# A nanobody against TssJ, one side chain at a time

The starting design was a nanobody modelled against TssJ, a type VI secretion system lipoprotein from Paracoccaceae. It lay across the target's strands and neighbouring loops, using all three CDR loops and part of its framework. All structures and binding outcomes here were computed by a prediction model, not measured.

Target sequence: MRFIPALLAASVLALGACKDNYDEIGKFTVELNGNNIEFVSVFDKENDYSGIRAMSPGGVKLLLIDGSAGDKDDEYGLPIISMSLQGGVTGGPLDLMFVQVFDESYDTMLTSDGPNGQHRMENLLIGDDGTISFDFSADLERVETQSEQPVAGAKGAHIEGSFSGTIPASEREGN

Starting nanobody: EVQLVESGGGLVQAGGSLRLSCVASGITSGRFNNAWYRQPPGNERDWVATIAFANPHYADSVKGRFTVSRDNAKNTLYLQMNSLEPEDTATYYCWDFNLKIWGQGTLVTVSS

Modelled complex:
Amino acid sequence: MRFIPALLAASVLALGACKDNYDEIGKFTVELNGNNIEFVSVFDKENDYSGIRAMSPGGVKLLLIDGSAGDKDDEYGLPIISMSLQGGVTGGPLDLMFVQVFDESYDTMLTSDGPNGQHRMENLLIGDDGTISFDFSADLERVETQSEQPVAGAKGAHIEGSFSGTIPASEREGN
Amino acid sequence: EVQLVESGGGLVQAGGSLRLSCVASGITSGRFNNAWYRQPPGNERDWVATIAFANPHYADSVKGRFTVSRDNAKNTLYLQMNSLEPEDTATYYCWDFNLKIWGQGTLVTVSS
Repeated sequence: MRFIPALLAASVLALGACKDNYDEIGKFTVELNGNNIEFVSVFDKENDYSGIRAMSPGGVKLLLIDGSAGDKDDEYGLPIISMSLQGGVTGGPLDLMFVQVFDESYDTMLTSDGPNGQHRMENLLIGDDGTISFDFSADLERVETQSEQPVAGAKGAHIEGSFSGTIPASEREGN
Repeated sequence: EVQLVESGGGLVQAGGSLRLSCVASGITSGRFNNAWYRQPPGNERDWVATIAFANPHYADSVKGRFTVSRDNAKNTLYLQMNSLEPEDTATYYCWDFNLKIWGQGTLVTVSS
């Protein structure tokens, strides 16, 4: 089985292009409203930040994945994609809980977690070496960030694509 | 139960400084993608600053005056506010992108 080496190409990009302050540890390759976009997940060991994080509130396993498609000169700002995968520490596969995108501002967002949104995830693979990949799609609704109420008259979006990356060792061990 | 608790608000003269804190509880140590928002009296909640991917981003109205930072060992997000103006009067809230939870807010009043 050798199609996993394509993930190594993504790792090479993380090492080569943006290595000043951040390691790129993952990539979303998506189509958002017909436009191809790549969001990158980064790791910053100096500031102890990871775009792939694990935590276990109340014993429930969460895997939190963020990416930015912002220009490197804008220090990976907007647009930002965020999603959460949830499963139990003791069992059950991880499932996608929501997809959200901050595209133009932080005052509104596109989310699958609104009354008219939906999402799904397929083909989740997590390797013993921390590699992770999956496919996903979502119908996103524009909401006000504070209330999560739909913005009247605003257009939603459709997003479809995949994520691949490597969960940092510190997130696998502390988990 | 995960909760965010803001503190550090108060009354300050224009030109003064305050430092706000947002402490997360109910989780083990974690790394936050958090934002500060503020709600001026009688107005909607507006974005102030975000710290995502370790780099802060700021609304134009606070650039150069406010600094956001994070201490993951303490599960704490900070907002350092300098050169405060009466227009900065608001209740300040922290919000977590991934957990989708808000704090209860801390009031900042800047007098002339």

Residues are numbered sequentially along each chain, not by an antibody scheme. The nanobody's Asn33 and Asn98 met a polar patch around target Arg53 and Asp66, while its Phe53 lay among target Val42, Tyr49 and Ile80. In CDR3, Lys100 paired with the target's acidic Asp113 and Glu148, and framework residues Tyr37 and Trp47 rested against target Tyr106. Each mutant was compared with the reference, meaning the best design up to that point.

## The polar patch and the edge of CDR1

Histidine in place of Asn98 was predicted to be tolerated, leaving the reference unchanged. The asparagine had hydrogen-bonded to target Arg53, Asp66, Ser82 and Ser84. Histidine gave up the serine bonds and touched target Met83, but kept the bonds to the charged pair, which may be the more important partners.

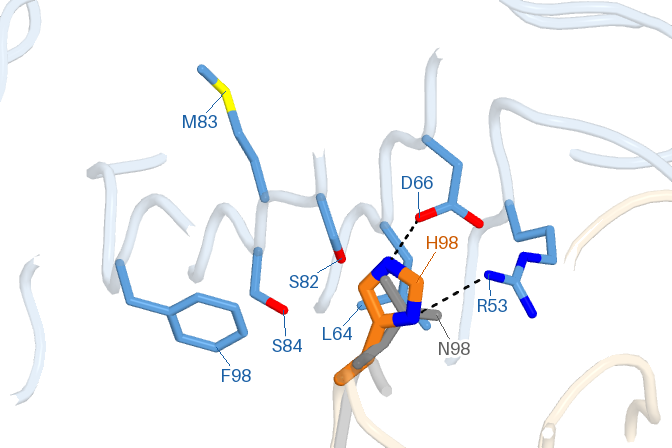
Histidine in place of Asn98 near target Arg53, Asp66 and Ser82, with the old side chain gray, the new one orange and target residues blue. Only one of the repeated predictions is pictured each time, with dashes for its possible hydrogen bonds; a bond that most other predictions lack is treated as absent in the text.

Aspartate in place of Thr28 came out ahead in the prediction and became part of the reference. Threonine had only grazed target Ser56, and aspartate found no steady partner in this model. Neighbouring binder Ile27 gained contact with target Met55 while other contacts slipped away, so the structure offered no clear explanation.

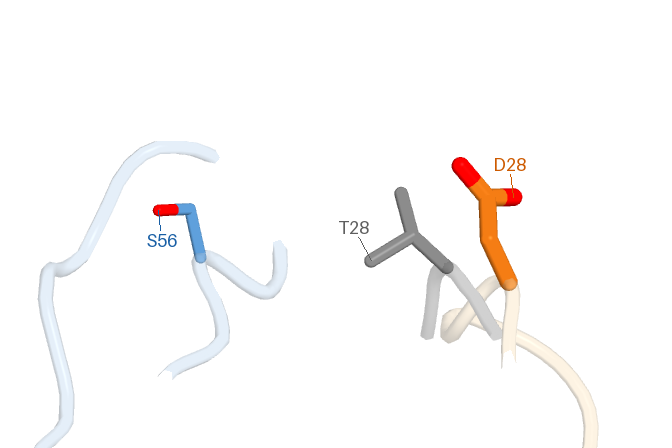
Aspartate in place of Thr28, beside target Ser56.

## Around target Tyr49 and Arg53

With tyrosine in place of Phe53, the nanobody was expected to be a weaker binder, and phenylalanine stayed. The old ring lay against target Tyr49, Asp66 and Ile80. Tyrosine left Ile80 but hydrogen-bonded to the backbone of target Asp66, Gly67 and Ser68. Burying a hydroxyl means stripping away its water, and the new bonds may not have repaid that cost.

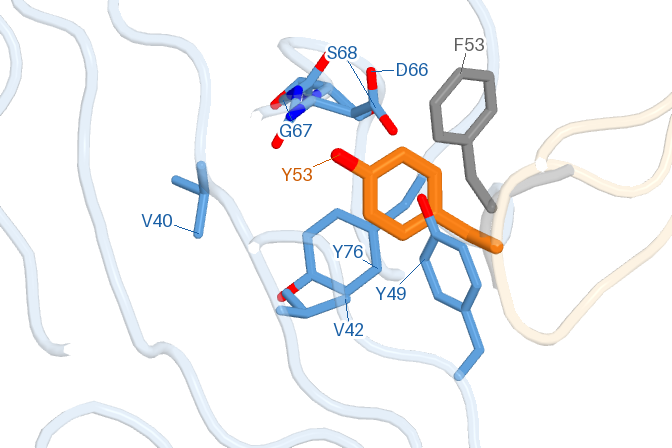
Tyrosine in place of Phe53, with target Tyr49, Asp66, Gly67 and Ser68.

Leucine in place of Ala52, together with tyrosine in place of Asn98, was predicted to be severely damaging, and both were dropped. Leucine reached target Tyr49 and Ile80, where alanine had merely brushed Tyr49. The new tyrosine kept the bonds to target Arg53 and Asp66 but lost the one to Ser82. Both substitutions added bulk, so crowding is plausible, though neither can be blamed alone.

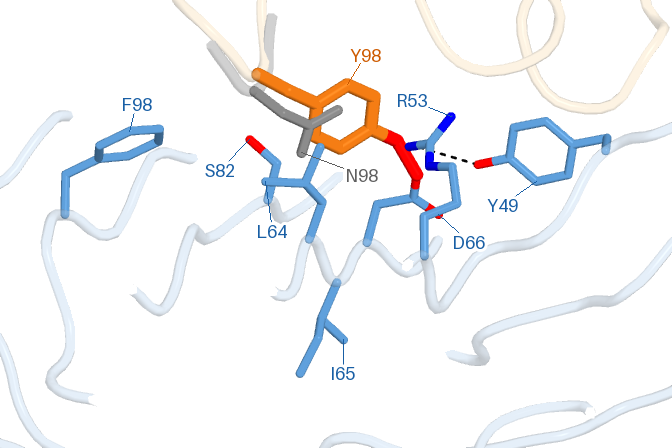
Tyrosine in place of Asn98, among target Arg53, Leu64, Asp66 and Ser82.

Leucine in place of Phe32 came out level in the prediction and was not adopted. Phenylalanine had skimmed target Arg53, and leucine sat just as loosely by target Met55. Neither hydrophobic side chain seemed to contribute much at this CDR1 position.

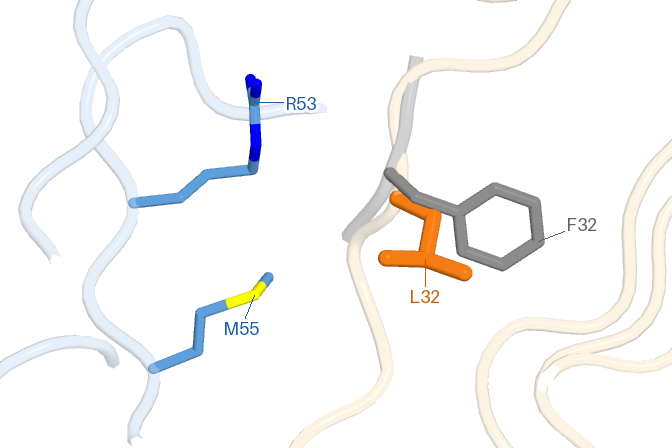
Leucine in place of Phe32, near target Arg53 and Met55.

## CDR3 and the acidic patch

Methionine in place of Phe97 and arginine in place of Lys100 were together expected to enhance affinity, and this mutant became the reference. Methionine preserved the old contacts with target Gln100, Phe102 and Tyr106. Arginine kept lysine's salt bridges to target Asp113 and Glu148, touched Met109, and added hydrogen bonds to target Gln100 and Thr111. Its broad guanidinium group can serve several partners at once, an appealing explanation, although this mutant could not separate the two substitutions.

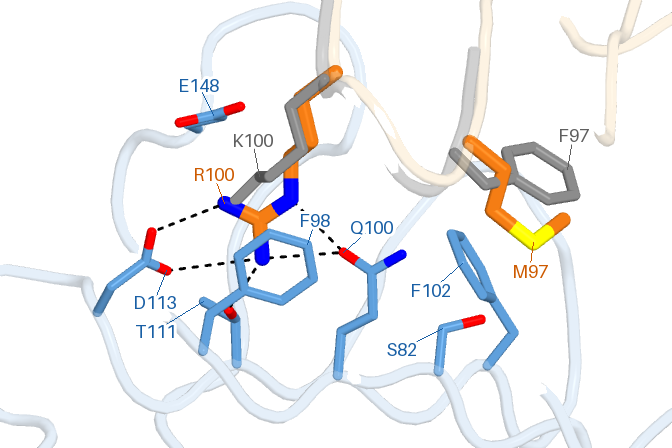
Methionine in place of Phe97 and arginine in place of Lys100, with target Gln100, Phe102, Thr111, Asp113 and Glu148.

## The CDR1 and CDR2 flanks

Leucine in place of Asp28 came out behind in the prediction, so aspartate remained. In the reference, aspartate had only a glancing contact with target Gly174, and leucine made no lasting contact at all. The contacts did not explain the loss, though a charged group may suit this peripheral spot better than a greasy one.

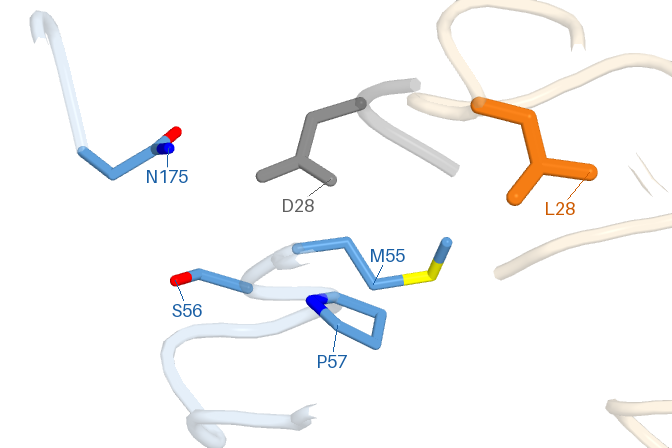
Leucine in place of Asp28, near target Met55, Ser56 and Pro57.

Tyrosine in place of Phe53, tried on the updated reference, was predicted to be tolerated but was not kept. It retained the phenylalanine's neighbours, this time including target Ile80, and hydrogen-bonded to the backbone of target Val40. The same substitution thus fared differently in two backgrounds, and in neither did extra hydrogen bonding bring a predicted gain.

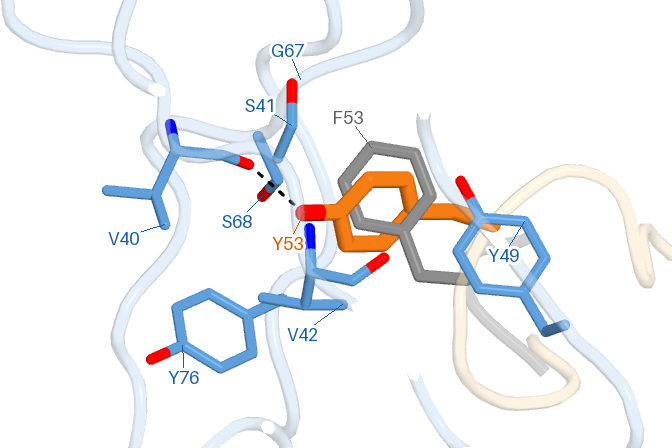
Tyrosine in place of Phe53, with target Val40, Val42, Tyr49 and Tyr76.

## Polar contacts across the target's strands

A mutant with threonine in place of Asp28 and glutamine in place of Arg100 was expected to be a much weaker binder and was discarded. Threonine had no steady partner. The neutral glutamine still touched target Phe98 and bonded to the target's Gln100, but the links to target Thr111, Asp113 and Glu148 were gone. Losing the salt bridges probably hurt, although undoing the earlier gain at position 28 may have contributed.

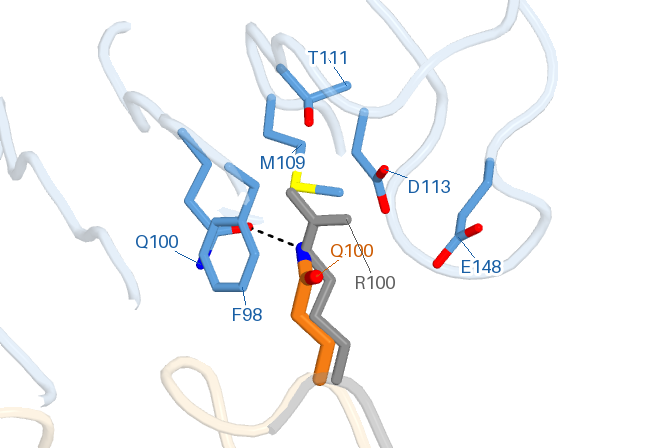
Glutamine in place of Arg100, facing target Phe98, Gln100, Asp113 and Glu148.

Glutamine in place of Phe32 was predicted to be advantageous and was carried forward. Where phenylalanine had hardly reached target Arg53, the amide hydrogen-bonded to it, and the side chain also lay against target Met55. Since leucine had made no real difference here, the gain probably came from supplying a polar partner rather than from removing the ring.

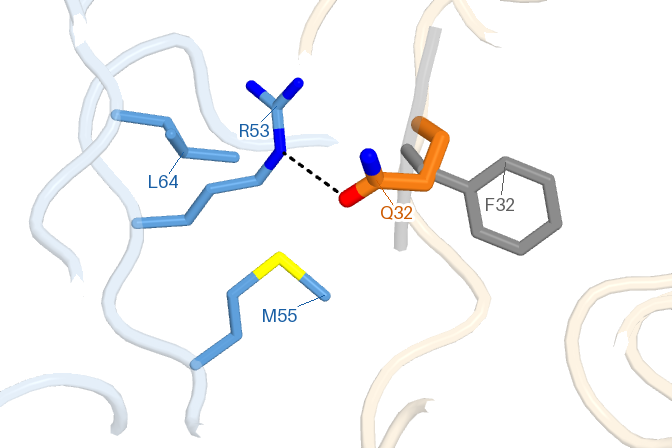
Glutamine in place of Phe32, with target Arg53, Met55 and Leu64.

Glutamine in place of Asn98 was expected to reduce affinity, and the reference stood. The longer amide still bonded to target Arg53 and Asp66, but the binder's Gln32 lost its own bond to Arg53. One extra methylene may have been enough to disturb a neighbour sharing the same partner.

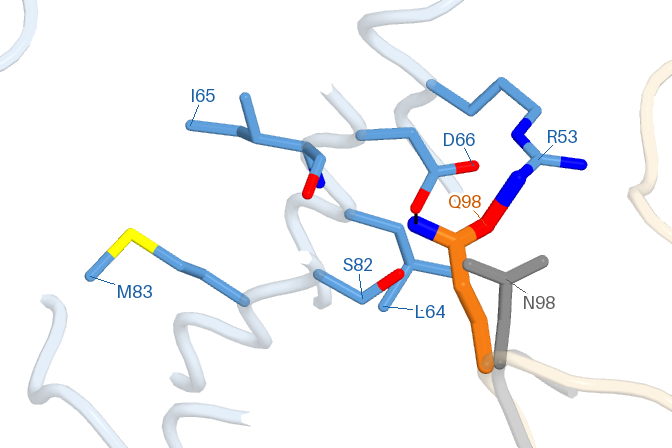
Glutamine in place of Asn98, among target Arg53, Leu64 and Asp66.

## The CDR2 ring and the CDR1 arginine

Isoleucine in place of Phe53 left predicted binding about the same, so phenylalanine was retained. The branched side chain kept contact with target Tyr49, Gly67, Ser68 and Ile80 while giving up Val42, Asp66 and Tyr76. This surface apparently accepted a nonpolar side chain without requiring a ring.

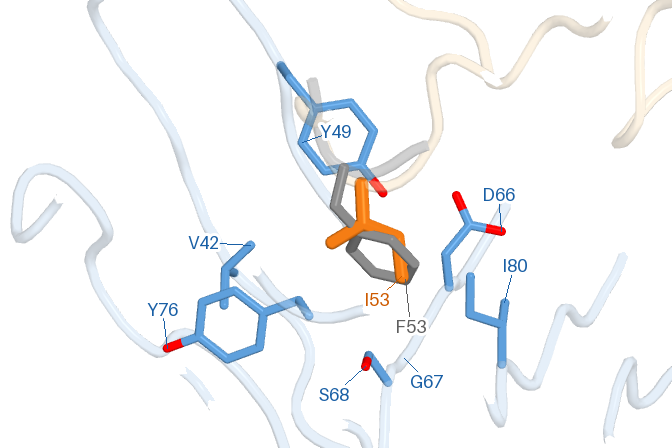
Isoleucine in place of Phe53, with target Tyr49, Gly67, Ser68 and Ile80.

Serine in place of Arg31 was predicted to be damaging and was set aside. The backbone hydrogen bond to target Arg53 survived, but the short, neutral side chain lost the contact with target Asp48 and the salt bridge to Glu171. Reach and positive charge both seem useful beside these acidic residues.

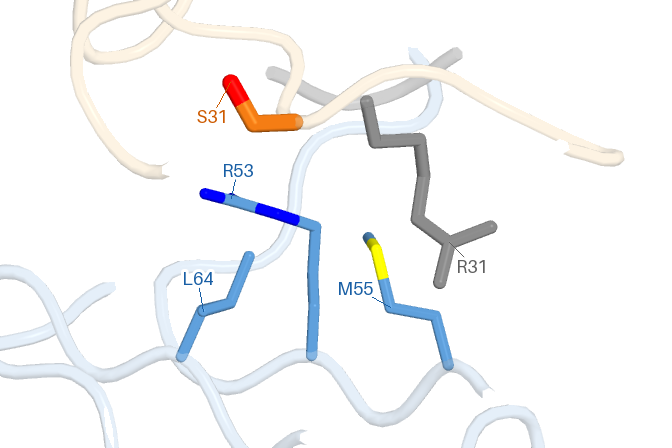
Serine in place of Arg31 near target Arg53, Met55 and Leu64, with the old binder laid onto the new pose.

## Target Asp113, Glu148 and Asp66

Isoleucine in place of Arg100 came out far behind in the prediction, and arginine stayed. Isoleucine still touched target Phe98 but could make neither the hydrogen bonds to target Gln100 and Thr111 nor the salt bridges to Asp113 and Glu148. As a lone substitution, it gave the clearest evidence that hydrophobic contact could not replace this polar network.

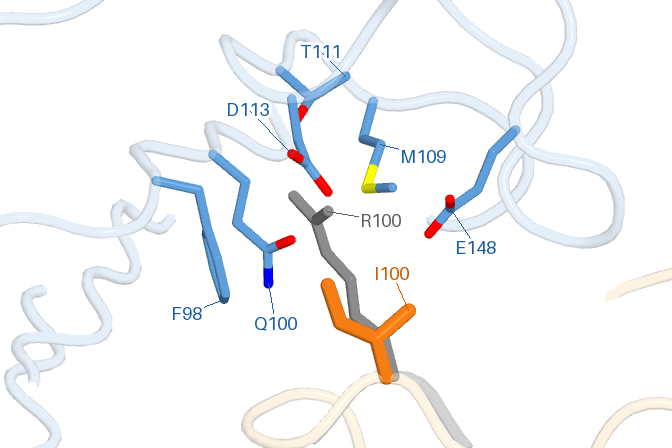
Isoleucine in place of Arg100, facing target Phe98, Thr111, Asp113 and Glu148.

Glutamine in place of Asn33, combined with lysine in place of Arg100, was expected to reduce affinity sharply, and neither was kept. Glutamine lost the asparagine's hydrogen bond to target Asp66 and found no replacement. Lysine preserved the salt bridges but not the bonds to target Gln100 and Thr111. Either loss could have mattered, and keeping the charge was not enough to protect this mutant.

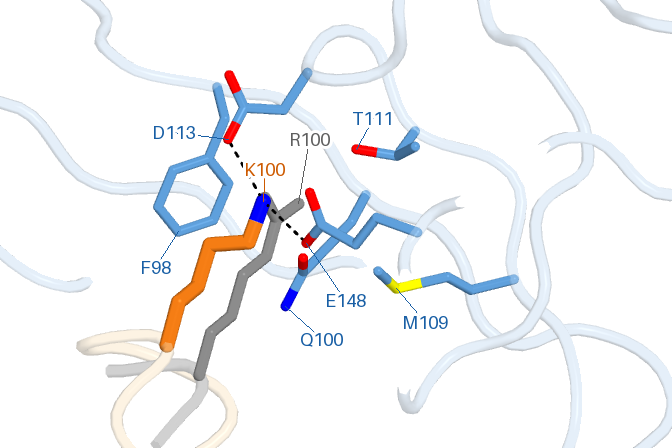
Lysine in place of Arg100, with target Gln100, Thr111, Asp113 and Glu148.

With methionine in place of Asn33 and histidine in place of Asn98, the nanobody was expected to be a far weaker binder, and the reference held. Methionine lost the bond to target Asp66. Histidine kept its bonds to target Arg53 and Asp66, but binder Gln32 no longer bonded to Arg53. Histidine's earlier tolerance casts suspicion on position 33, but that test preceded Gln32, so the blame remains uncertain.

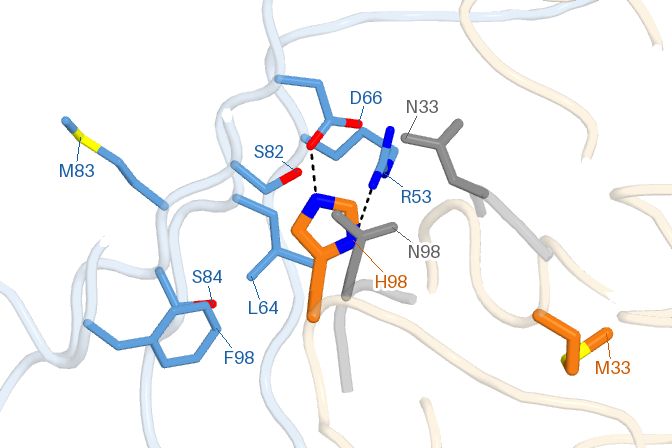
Methionine in place of Asn33 and histidine in place of Asn98, near target Arg53, Leu64 and Asp66.

## The whole interface

The best design was the mutant that introduced Gln32, and it came out far ahead of the start in the prediction. It carried aspartate in place of Thr28, glutamine in place of Phe32, methionine in place of Phe97 and arginine in place of Lys100. In its confidently modelled interface, Asp28 touched target Met55 and bonded to the backbone of Ser56, although that aspartate's contacts had varied between models.

Final nanobody: EVQLVESGGGLVQAGGSLRLSCVASGIDSGRQNNAWYRQPPGNERDWVATIAFANPHYADSVKGRFTVSRDNAKNTLYLQMNSLEPEDTATYYCWDMNLRIWGQGTLVTVSS

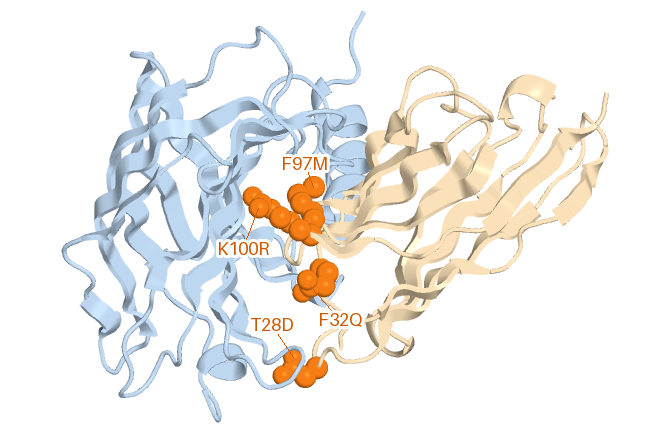
The final complex, with the target pale blue, the binder pale orange and side chains that differ from the start as orange spheres.

The predictions favor arginine at binder position 100, where it can pair with target Asp113 and Glu148 while bonding to Gln100 and Thr111, and another at 31, facing target Asp48 and Glu171. Around target Arg53 and Asp66 they favor amides of particular lengths: glutamine at 32, asparagine at 98 and, on less direct evidence, asparagine at 33. Position 28 did best with aspartate. Position 53 accepted phenylalanine or isoleucine, and methionine at 97 maintained contact with target Phe102 and Tyr106. The binder's aromatic Tyr37, Trp47, Trp95 and Trp102 also lined the interface but were never varied.

The predictions argue against removing the positive charge at 31 or 100, placing leucine at 28, or lengthening the amides that face target Asp66. They also gave no reward for a hydroxyl at 53, even when it formed new hydrogen bonds.